Editing a nanobody against an SMI1/KNR4 family protein

The target was an SMI1/KNR4 family protein from an unclassified Exiguobacterium, or possibly one domain of that protein.

Target sequence: MEVEQIVKATKEIYGETSNIYVGYGRTKLVSFSYGDPLTEEEIERFEEKTKWVVPAAFRNFLRLHNGAVLFDDPEYGGGPEILSLDNIVLMNQFYKLGLRSWYPIVDLHVSVILIDSERVKAGRDDYLIWMWKTGAIEDAQYLNVEFTVWLDRFIVTHGEDFWLW

The binder was a nanobody (VHH) of 119 residues, with three variable loops, CDR1 to CDR3, on a supporting framework.

Starting design: QVQLAETGGGLVQPGGARTLSCAASESLFSIDVMGWYRQAPGKPRELVAEINTDGDTLYGDSLKGRFTISRDNAANTVNLQMNNLAPEDTALYYCNAKRLRGLDRADYWGQGTQVTVSS

In silico complex, binder last:
Amino acid sequence: MEVEQIVKATKEIYGETSNIYVGYGRTKLVSFSYGDPLTEEEIERFEEKTKWVVPAAFRNFLRLHNGAVLFDDPEYGGGPEILSLDNIVLMNQFYKLGLRSWYPIVDLHVSVILIDSERVKAGRDDYLIWMWKTGAIEDAQYLNVEFTVWLDRFIVTHGEDFWLW
Amino acid sequence: QVQLAETGGGLVQPGGARTLSCAASESLFSIDVMGWYRQAPGKPRELVAEINTDGDTLYGDSLKGRFTISRDNAANTVNLQMNNLAPEDTALYYCNAKRLRGLDRADYWGQGTQVTVSS
Repeated sequence: MEVEQIVKATKEIYGETSNIYVGYGRTKLVSFSYGDPLTEEEIERFEEKTKWVVPAAFRNFLRLHNGAVLFDDPEYGGGPEILSLDNIVLMNQFYKLGLRSWYPIVDLHVSVILIDSERVKAGRDDYLIWMWKTGAIEDAQYLNVEFTVWLDRFIVTHGEDFWLW
Repeated sequence: QVQLAETGGGLVQPGGARTLSCAASESLFSIDVMGWYRQAPGKPRELVAEINTDGDTLYGDSLKGRFTISRDNAANTVNLQMNNLAPEDTALYYCNAKRLRGLDRADYWGQGTQVTVSS
């Protein structure tokens, strides 16, 4: 399944707001918001400036949406955020996440999902990492899935941290 | 459990200034990052500013130079000074606190305070 198909299905199922089941007959109101698409040239400029490499699946997402907030609380906010290119740079700087070729792409508030640029350069699909924002790098956890698979599972689990199960 | 209380919202004329304040129920030294976020109608929530225990700050790119985040350790508050406000700054402003170390990692949100800049 391609990223474009996952994003299209998500919009068809949930729209901008939706009630989702959270178990035992209960529902929760959530909202979804999406950034504007990026051009290929804008993504290339980001790669030239940062020296990071954007894998094909995340590139395809960015060409649809420069960032998104998923499963958000419409009253209080705080939902998981797929970061815009500008917010990737800001997050990396403030939390000092980029001591290696890693850069953040999903803000989970107290933790983050990152891409390992060196693995992307090597043509590997296992480039996703999870870590605490102020945790030790040696405690970071490779997820062993590429972005398309991660996104599909994240949507199916209603934004749960499924890799920690 | 950290409870957050925002104050300082209200109606402001264009070009005006306003200070938002966030009081925390626990010492600011036990909280790794404090911040302000905002959400305008029909737009995604966006980062406004964050400050850590060392006093390092982070600002949203479009807000550079107009907004200043600061800590008041004596008052146990984090403040957002907003200058030269424009209608585009109209939003619900949320305080956020992050506990990032130890066994009870979590973040906490306030109820938000509305800032409305007349058009």

Residues are numbered sequentially along each chain, not by an antibody scheme. The site on the target included a helical patch bearing Leu90, Phe94 and Tyr95, a loop running through Tyr76, Gly77 and Gly78, and a region formed by His109, Val110, Trp132, Lys133 and Thr134.

All structures and binding outcomes here were computed, and none was measured. At each step, a script edited the working design, meaning the best design so far, and the variant was compared with it.

1. By the model's reckoning, the p.Asp56Glu + p.Arg105Leu variant was a far weaker binder than the starting design. Before the edits, Asp56 in CDR2 only grazed the target's Phe94, while Arg105 in CDR3 rested against the target's Val110 and Trp132. The variant could not be placed reliably on the target, so its contacts were unknown. Arginine can lay its flat, charged tip against an aromatic ring, and the shorter leucine may have suited Trp132 less well, but this pair could not show which edit was responsible. Neither was kept.

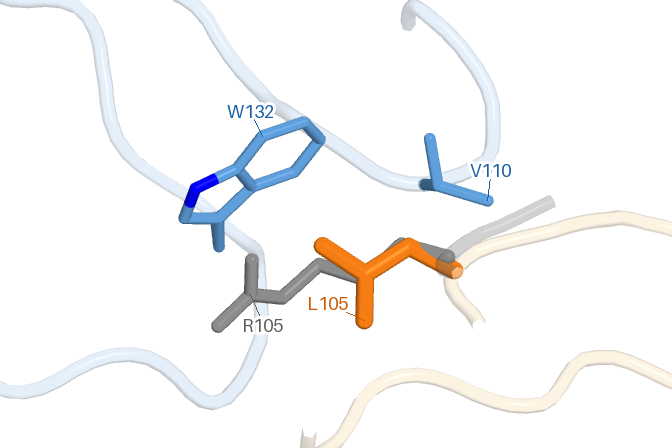
Close-up of p.Arg105Leu with the target's Val110 and Trp132, showing the old side chain in gray, the new one in orange and target residues in blue. Each close-up shows one of several predicted models, with close polar atoms joined by dashes; the discussion ignores those that don't recur across predictions.

2. For p.Leu100Gln + p.Ala106Ile, the takeaway was that predicted binding deteriorated sharply. In CDR3, Leu100 had nestled against the target's Val110, Lys133 and Thr134, with a backbone hydrogen bond to Thr134, while Ala106 had just brushed Val110. No dependable bound structure emerged after the edits. Glutamine may have been too polar to replace a packed leucine, or the branched isoleucine too bulky for alanine's place. The starting design remained the working design.

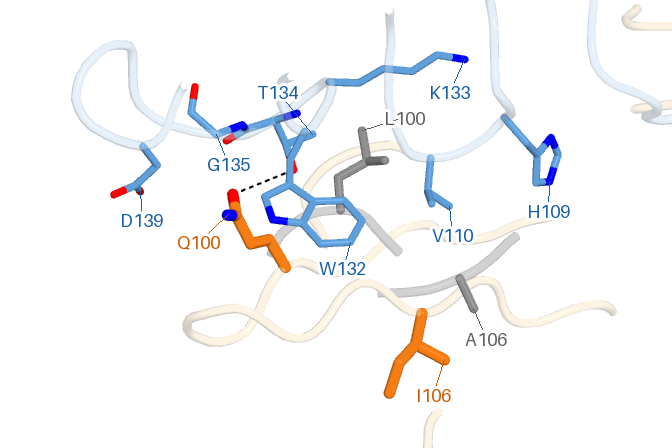
Close-up of p.Leu100Gln + p.Ala106Ile, with target residues including Val110, Trp132, Lys133 and Thr134.

3. Relative to the working design, p.Leu103Arg was predicted to bind better. This CDR3 position made no lasting contact with the target as either leucine or arginine, so the contacts did not explain the gain. One possibility was that an added positive charge suited a target that is acidic overall. The edit was carried forward.

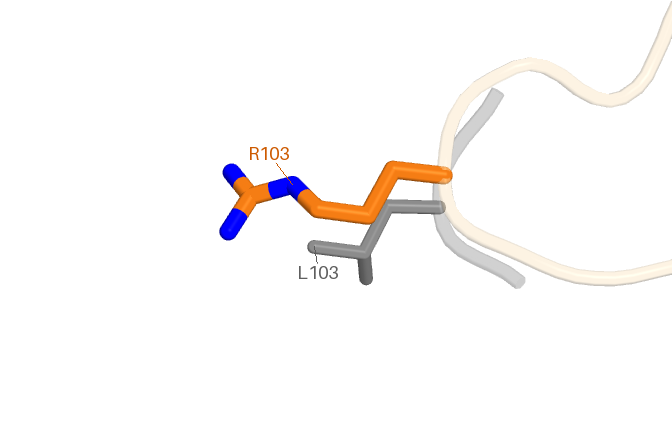
Close-up of p.Leu103Arg, with no target residue near enough to be drawn.

4. The edit p.Ile51Met was made to the binder, and the computed outcome was essentially no change in binding. Isoleucine at this CDR2 position skimmed the target's Phe94, and methionine did the same. Exchanging hydrophobic side chains of similar size apparently mattered little at so marginal a contact. The working design kept Ile51.

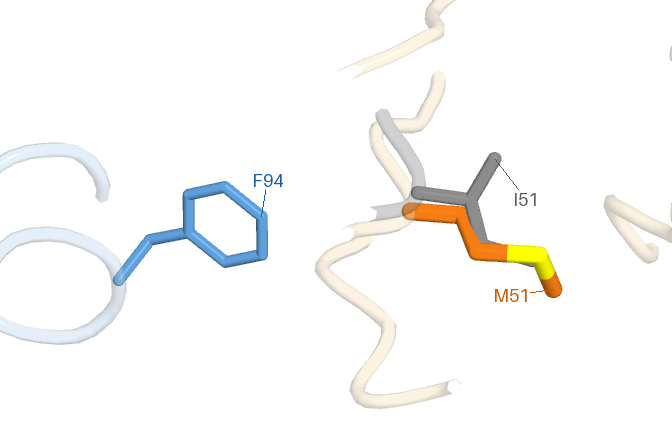
Close-up of p.Ile51Met with the target's Phe94.

5. As the model judged it, the p.Asp56Ser + p.Arg105Leu variant was a weaker binder than the working design. Ser56 in CDR2 grazed the target's Phe94 as aspartate had, and Leu105 in CDR3 still lay against the target's Val110 and Trp132. The visible loss came elsewhere: the binder's Asp107 no longer hydrogen-bonded to the target's His109, perhaps because CDR3 had shifted. Both variants carrying Leu105 had now fared worse, which cast suspicion on it, although it had been paired with an edit at position 56 each time. Both edits were dropped.

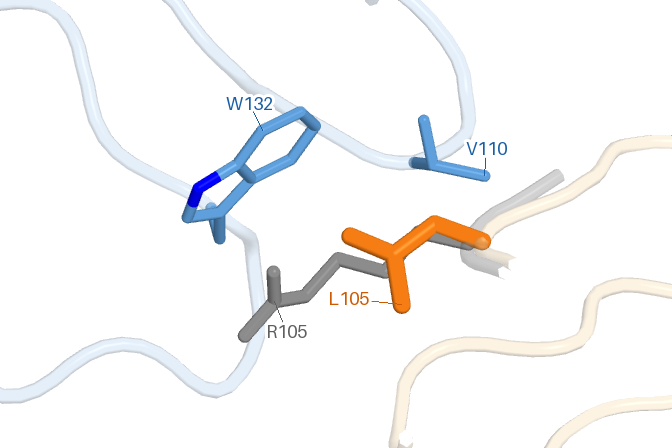
Close-up of p.Arg105Leu with the target's Val110 and Trp132.

6. The takeaway for p.Val33Ile + p.Asp107Lys was a steep fall in predicted binding. Val33 in CDR1 had sat against the target's Phe94, and Asp107 in CDR3 had both leaned on and hydrogen-bonded to the target's His109. The model found no convincing placement for the variant. Isoleucine's extra carbon may have crowded Phe94. Alternatively, a long, positive lysine may have been unwelcome in a region where the binder's Lys98 already lay near the target's Lys133. The working design stayed as it was.

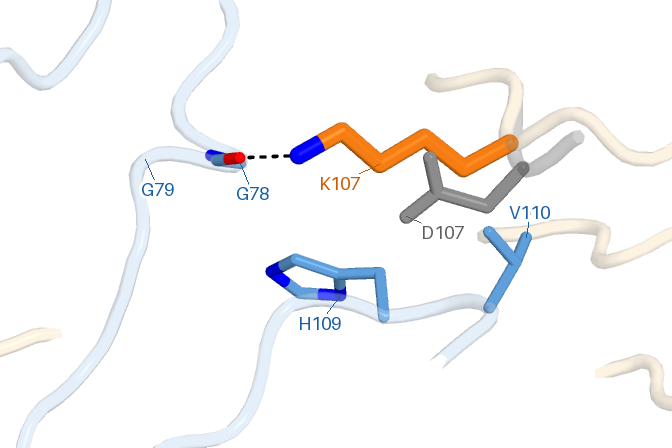
Close-up of p.Asp107Lys with the target's Gly78, Gly79, His109 and Val110.

7. Compared with the working design, p.Lys98Tyr + p.Asp107Ala was expected to bind far better. Lys98 in CDR3 had touched the target's His109 while holding its positive charge close to the target's Lys133. Tyr98 kept the packing, added a hydrogen bond to His109 and removed the pairing of like charges. Ala107, also in CDR3, gave up aspartate's hydrogen bond but still touched His109. In effect, the bond to the histidine passed from one binder position to another, and relief of repulsion plausibly contributed to the gain. Neither edit was tested alone, and both were carried forward.

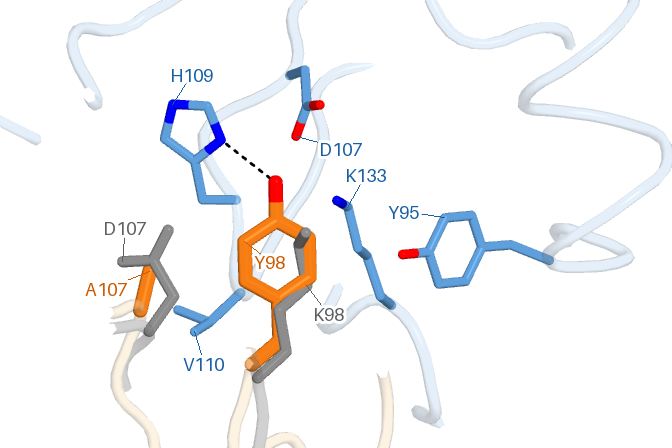
Close-up of p.Lys98Tyr + p.Asp107Ala, with target residues including Tyr95, His109, Val110 and Lys133.

8. The binder next received p.Phe29Ala + p.Asp56Glu, and the outcome was an improvement in modelled binding. Position 29 in CDR1 had no persistent target contact before or after. In CDR2, Asp56 had only just reached the target's Phe94 and Lys96, whereas Glu56 formed a salt bridge with Lys96. Glutamate carries the same charge on a chain one carbon longer, which probably supplied the reach, although an indirect effect of Ala29 could not be excluded. Both edits joined the working design. Glu56 had also been part of the losing pair in step 1, a reminder that a poor result for a pair need not condemn both members.

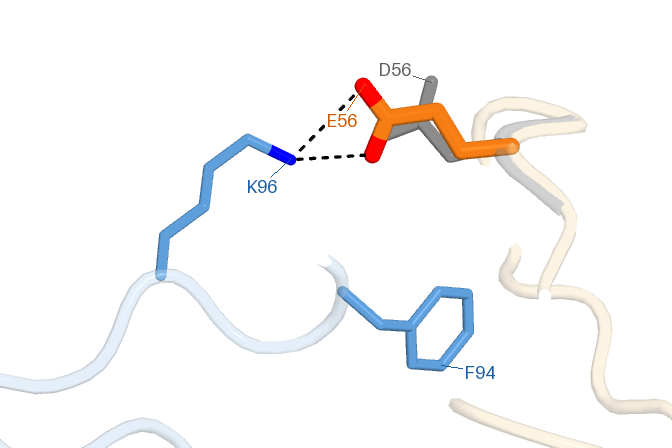
Close-up of p.Asp56Glu with the target's Phe94 and Lys96.

9. By the model's estimate, the p.Val33Ile + p.Tyr98His variant was a much weaker binder than the working design. The binder's Val33 had fitted against the target's Phe94 and Tyr95, and its Tyr98 had held the target's His109 through packing and a hydrogen bond. The variant's position on the target was too uncertain to read contacts from. Histidine is shorter than tyrosine and may not have reached its partner. Ile33, shared with step 6, may again have been too large. Neither edit was retained.

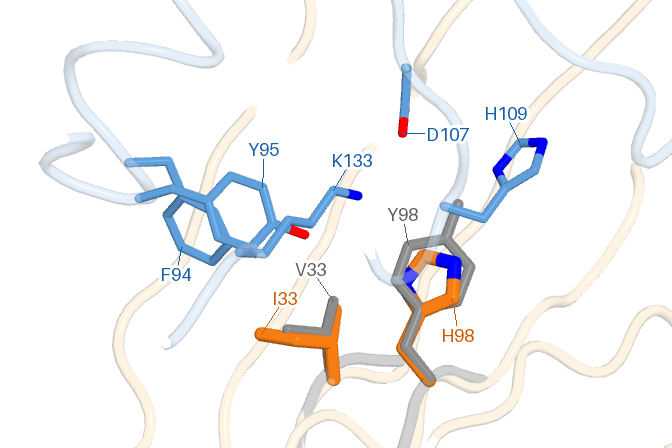
Close-up of p.Val33Ile + p.Tyr98His, with target residues including Phe94, Tyr95 and His109.

10. For p.Asp54Glu, the takeaway was that predicted binding held about steady. Neither side chain at this CDR2 position engaged the target consistently. The same lengthening had produced a salt bridge at position 56, but here there seemed to be no partner within reach. Asp54 stayed.

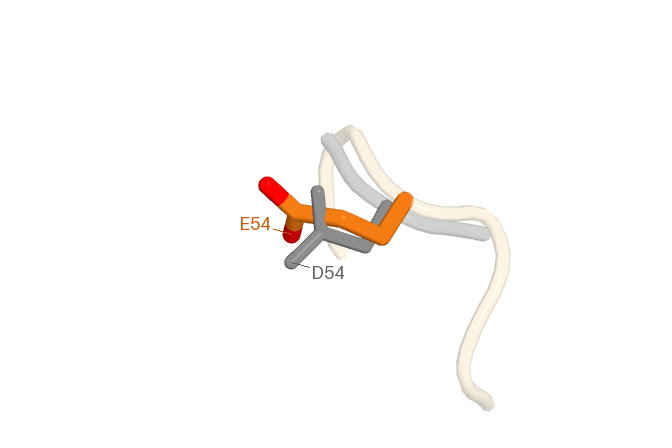
Close-up of p.Asp54Glu, with no target residue close enough to appear.

11. Relative to the working design, p.Arg99Gly + p.Arg101Gln was predicted to bind far worse. The contacts of these CDR3 residues did not account for the loss: position 99 still brushed the target's Val110, and position 101 still rested on the target's Thr134. Glycine may have made the loop too flexible, or the loss of positive charge may have lessened attraction to the acidic target. Both arginines were retained.

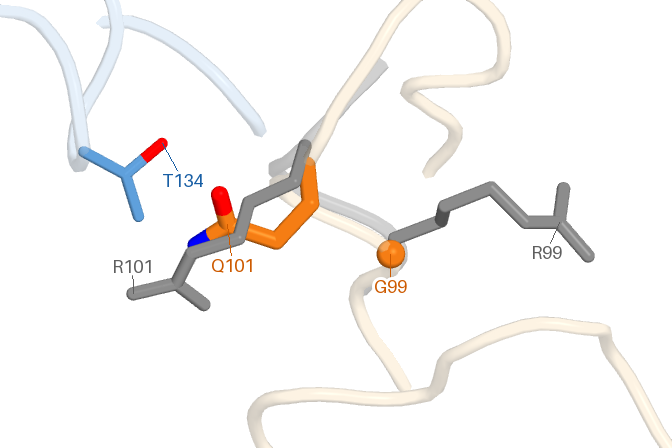
Close-up of p.Arg99Gly + p.Arg101Gln with the target's Thr134.

12. The edits p.Glu50Asp + p.Arg101Pro were introduced, and the outcome was a large decline in computed binding. Glu50 in CDR2 had lain against the target's Phe94 and hydrogen-bonded to its Tyr95, while Arg101 in CDR3 had contacted its Thr134. No trustworthy complex was obtained for the variant. The shorter aspartate may have fallen short of Tyr95, and proline, which restricts the backbone, may have distorted CDR3. Both edits were discarded.

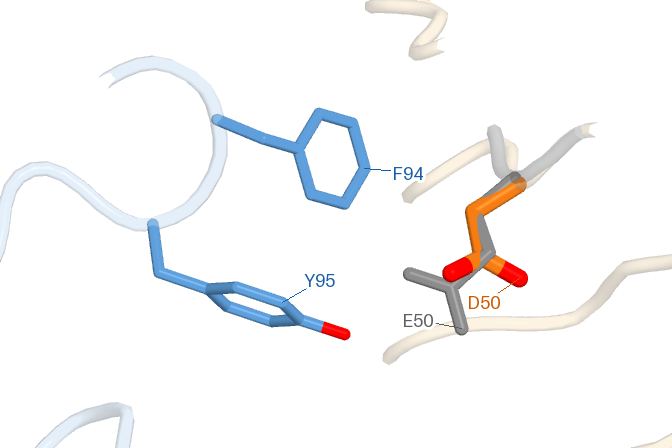
Close-up of p.Glu50Asp with the target's Phe94 and Tyr95, the variant superimposed on the earlier design's pose.

13. In the model's assessment, the p.Val33Leu + p.Leu58Trp variant was a far weaker binder than the working design. Both positions faced the target's helical patch, where Val33 in CDR1 had met Phe94 and Tyr95, and Leu58 in CDR2 had met Leu90 and Phe94. With both side chains enlarged, the model could not settle on a bound arrangement. Extra hydrophobic bulk helps only where there is room for it, and this patch was probably already snugly covered. The working design was unchanged.

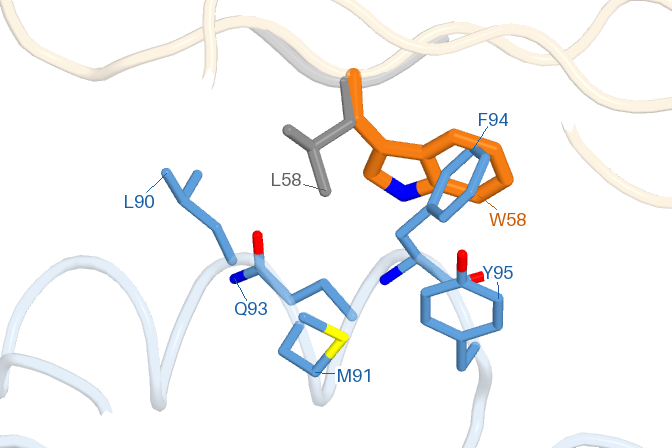
Close-up of p.Leu58Trp with target residues including Leu90, Phe94 and Tyr95, the variant superimposed on the earlier design's pose.

14. The takeaway for p.Gly55Asp was that modelled binding stayed roughly level. This CDR2 position had no stable contact with the target as glycine or as aspartate. Like its neighbour at position 54, it appeared to tolerate an edit without profiting from it. The edit was not adopted.

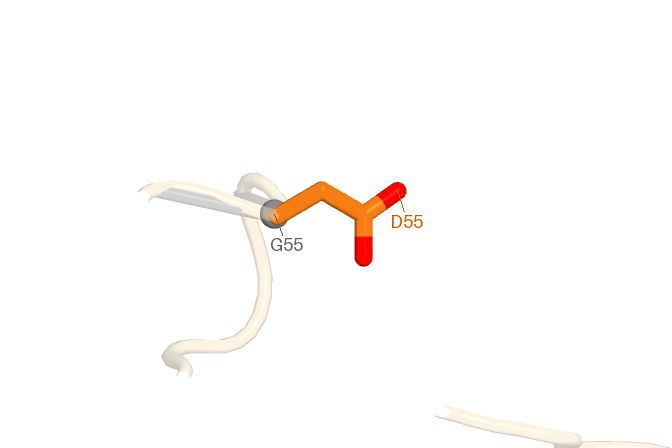
Close-up of p.Gly55Asp, with no target residue near enough to be shown.

15. Set against the working design, p.Glu50Leu + p.Arg105Glu was expected to bind far worse. The binder's Glu50 had engaged the target's Phe94 and Tyr95, and its Arg105 the target's Val110 and Trp132, but the variant had no reliable placement. Leucine's side chain could not have supplied the hydrogen bond to Tyr95, and glutamate both shortened position 105 and reversed its charge. Either change could have caused the loss, and neither was kept.

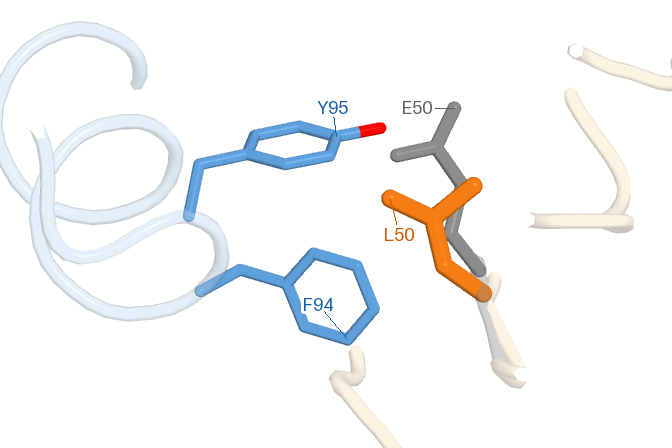
Close-up of p.Glu50Leu with the target's Phe94 and Tyr95.

The best design overall was the one reached at step 8, carrying p.Phe29Ala + p.Asp56Glu + p.Lys98Tyr + p.Leu103Arg + p.Asp107Ala. It was predicted to bind far better than the starting design, and its interface was modelled with confidence.

Final design: QVQLAETGGGLVQPGGARTLSCAASESLASIDVMGWYRQAPGKPRELVAEINTDGETLYGDSLKGRFTISRDNAANTVNLQMNNLAPEDTALYYCNAYRLRGRDRAAYWGQGTQVTVSS

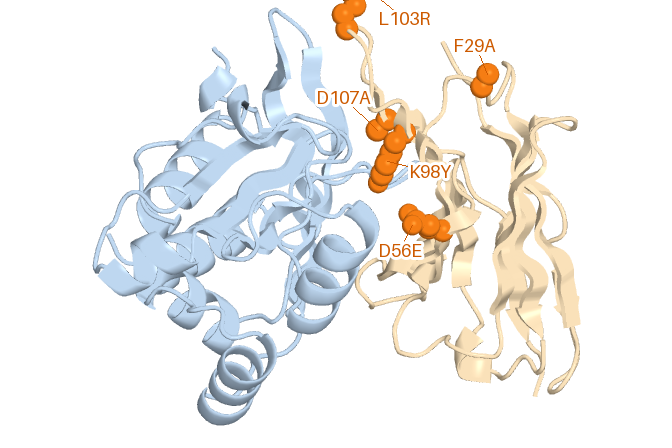
The whole final complex, with the target in pale blue, the binder in pale orange and the side chains that differ from the start as orange spheres.

At the target's helical patch of Leu90, Phe94 and Tyr95, the predictions favored modest hydrophobic side chains on the binder, Val33 and Leu58, together with acidic ones long enough to reach a partner. Glu50 hydrogen-bonded to the target's Tyr95, and Glu56 paired with its nearby Lys96.

In CDR3, they favored an uncharged, hydrogen-bonding Tyr98 against the target's His109, accompanied by a small Ala107. They also favored a hydrophobic Leu100 against the target's Val110, Lys133 and Thr134, and an arginine-rich loop, with Arg101 on Thr134, Arg105 on Val110 and Trp132, and Arg99 and Arg103 making little or no contact.

The framework carried part of the interface too. The binder's Arg45, Tyr94, Trp109 and Gln111 met the target's loop from Tyr76 to Gly78, and Arg45 formed a salt bridge with the target's Asp72. These positions were never edited, nor was the binder's Asp61, which remained near the like charge of the target's Asp86, so their preferences were unknown.

The predictions went against variants with more bulk at binder positions 33, 58 or 106, a shorter or nonpolar residue at 50, histidine at 98, glutamine at 100, lysine at 107, or fewer CDR3 arginines. Each of these warnings came from paired edits and was therefore tentative for any single position. Overall, the predictions favored a binder that covered the hydrophobic patches without crowding them, reached its polar partners, and kept CDR3 positive without placing that charge beside the target's Lys133.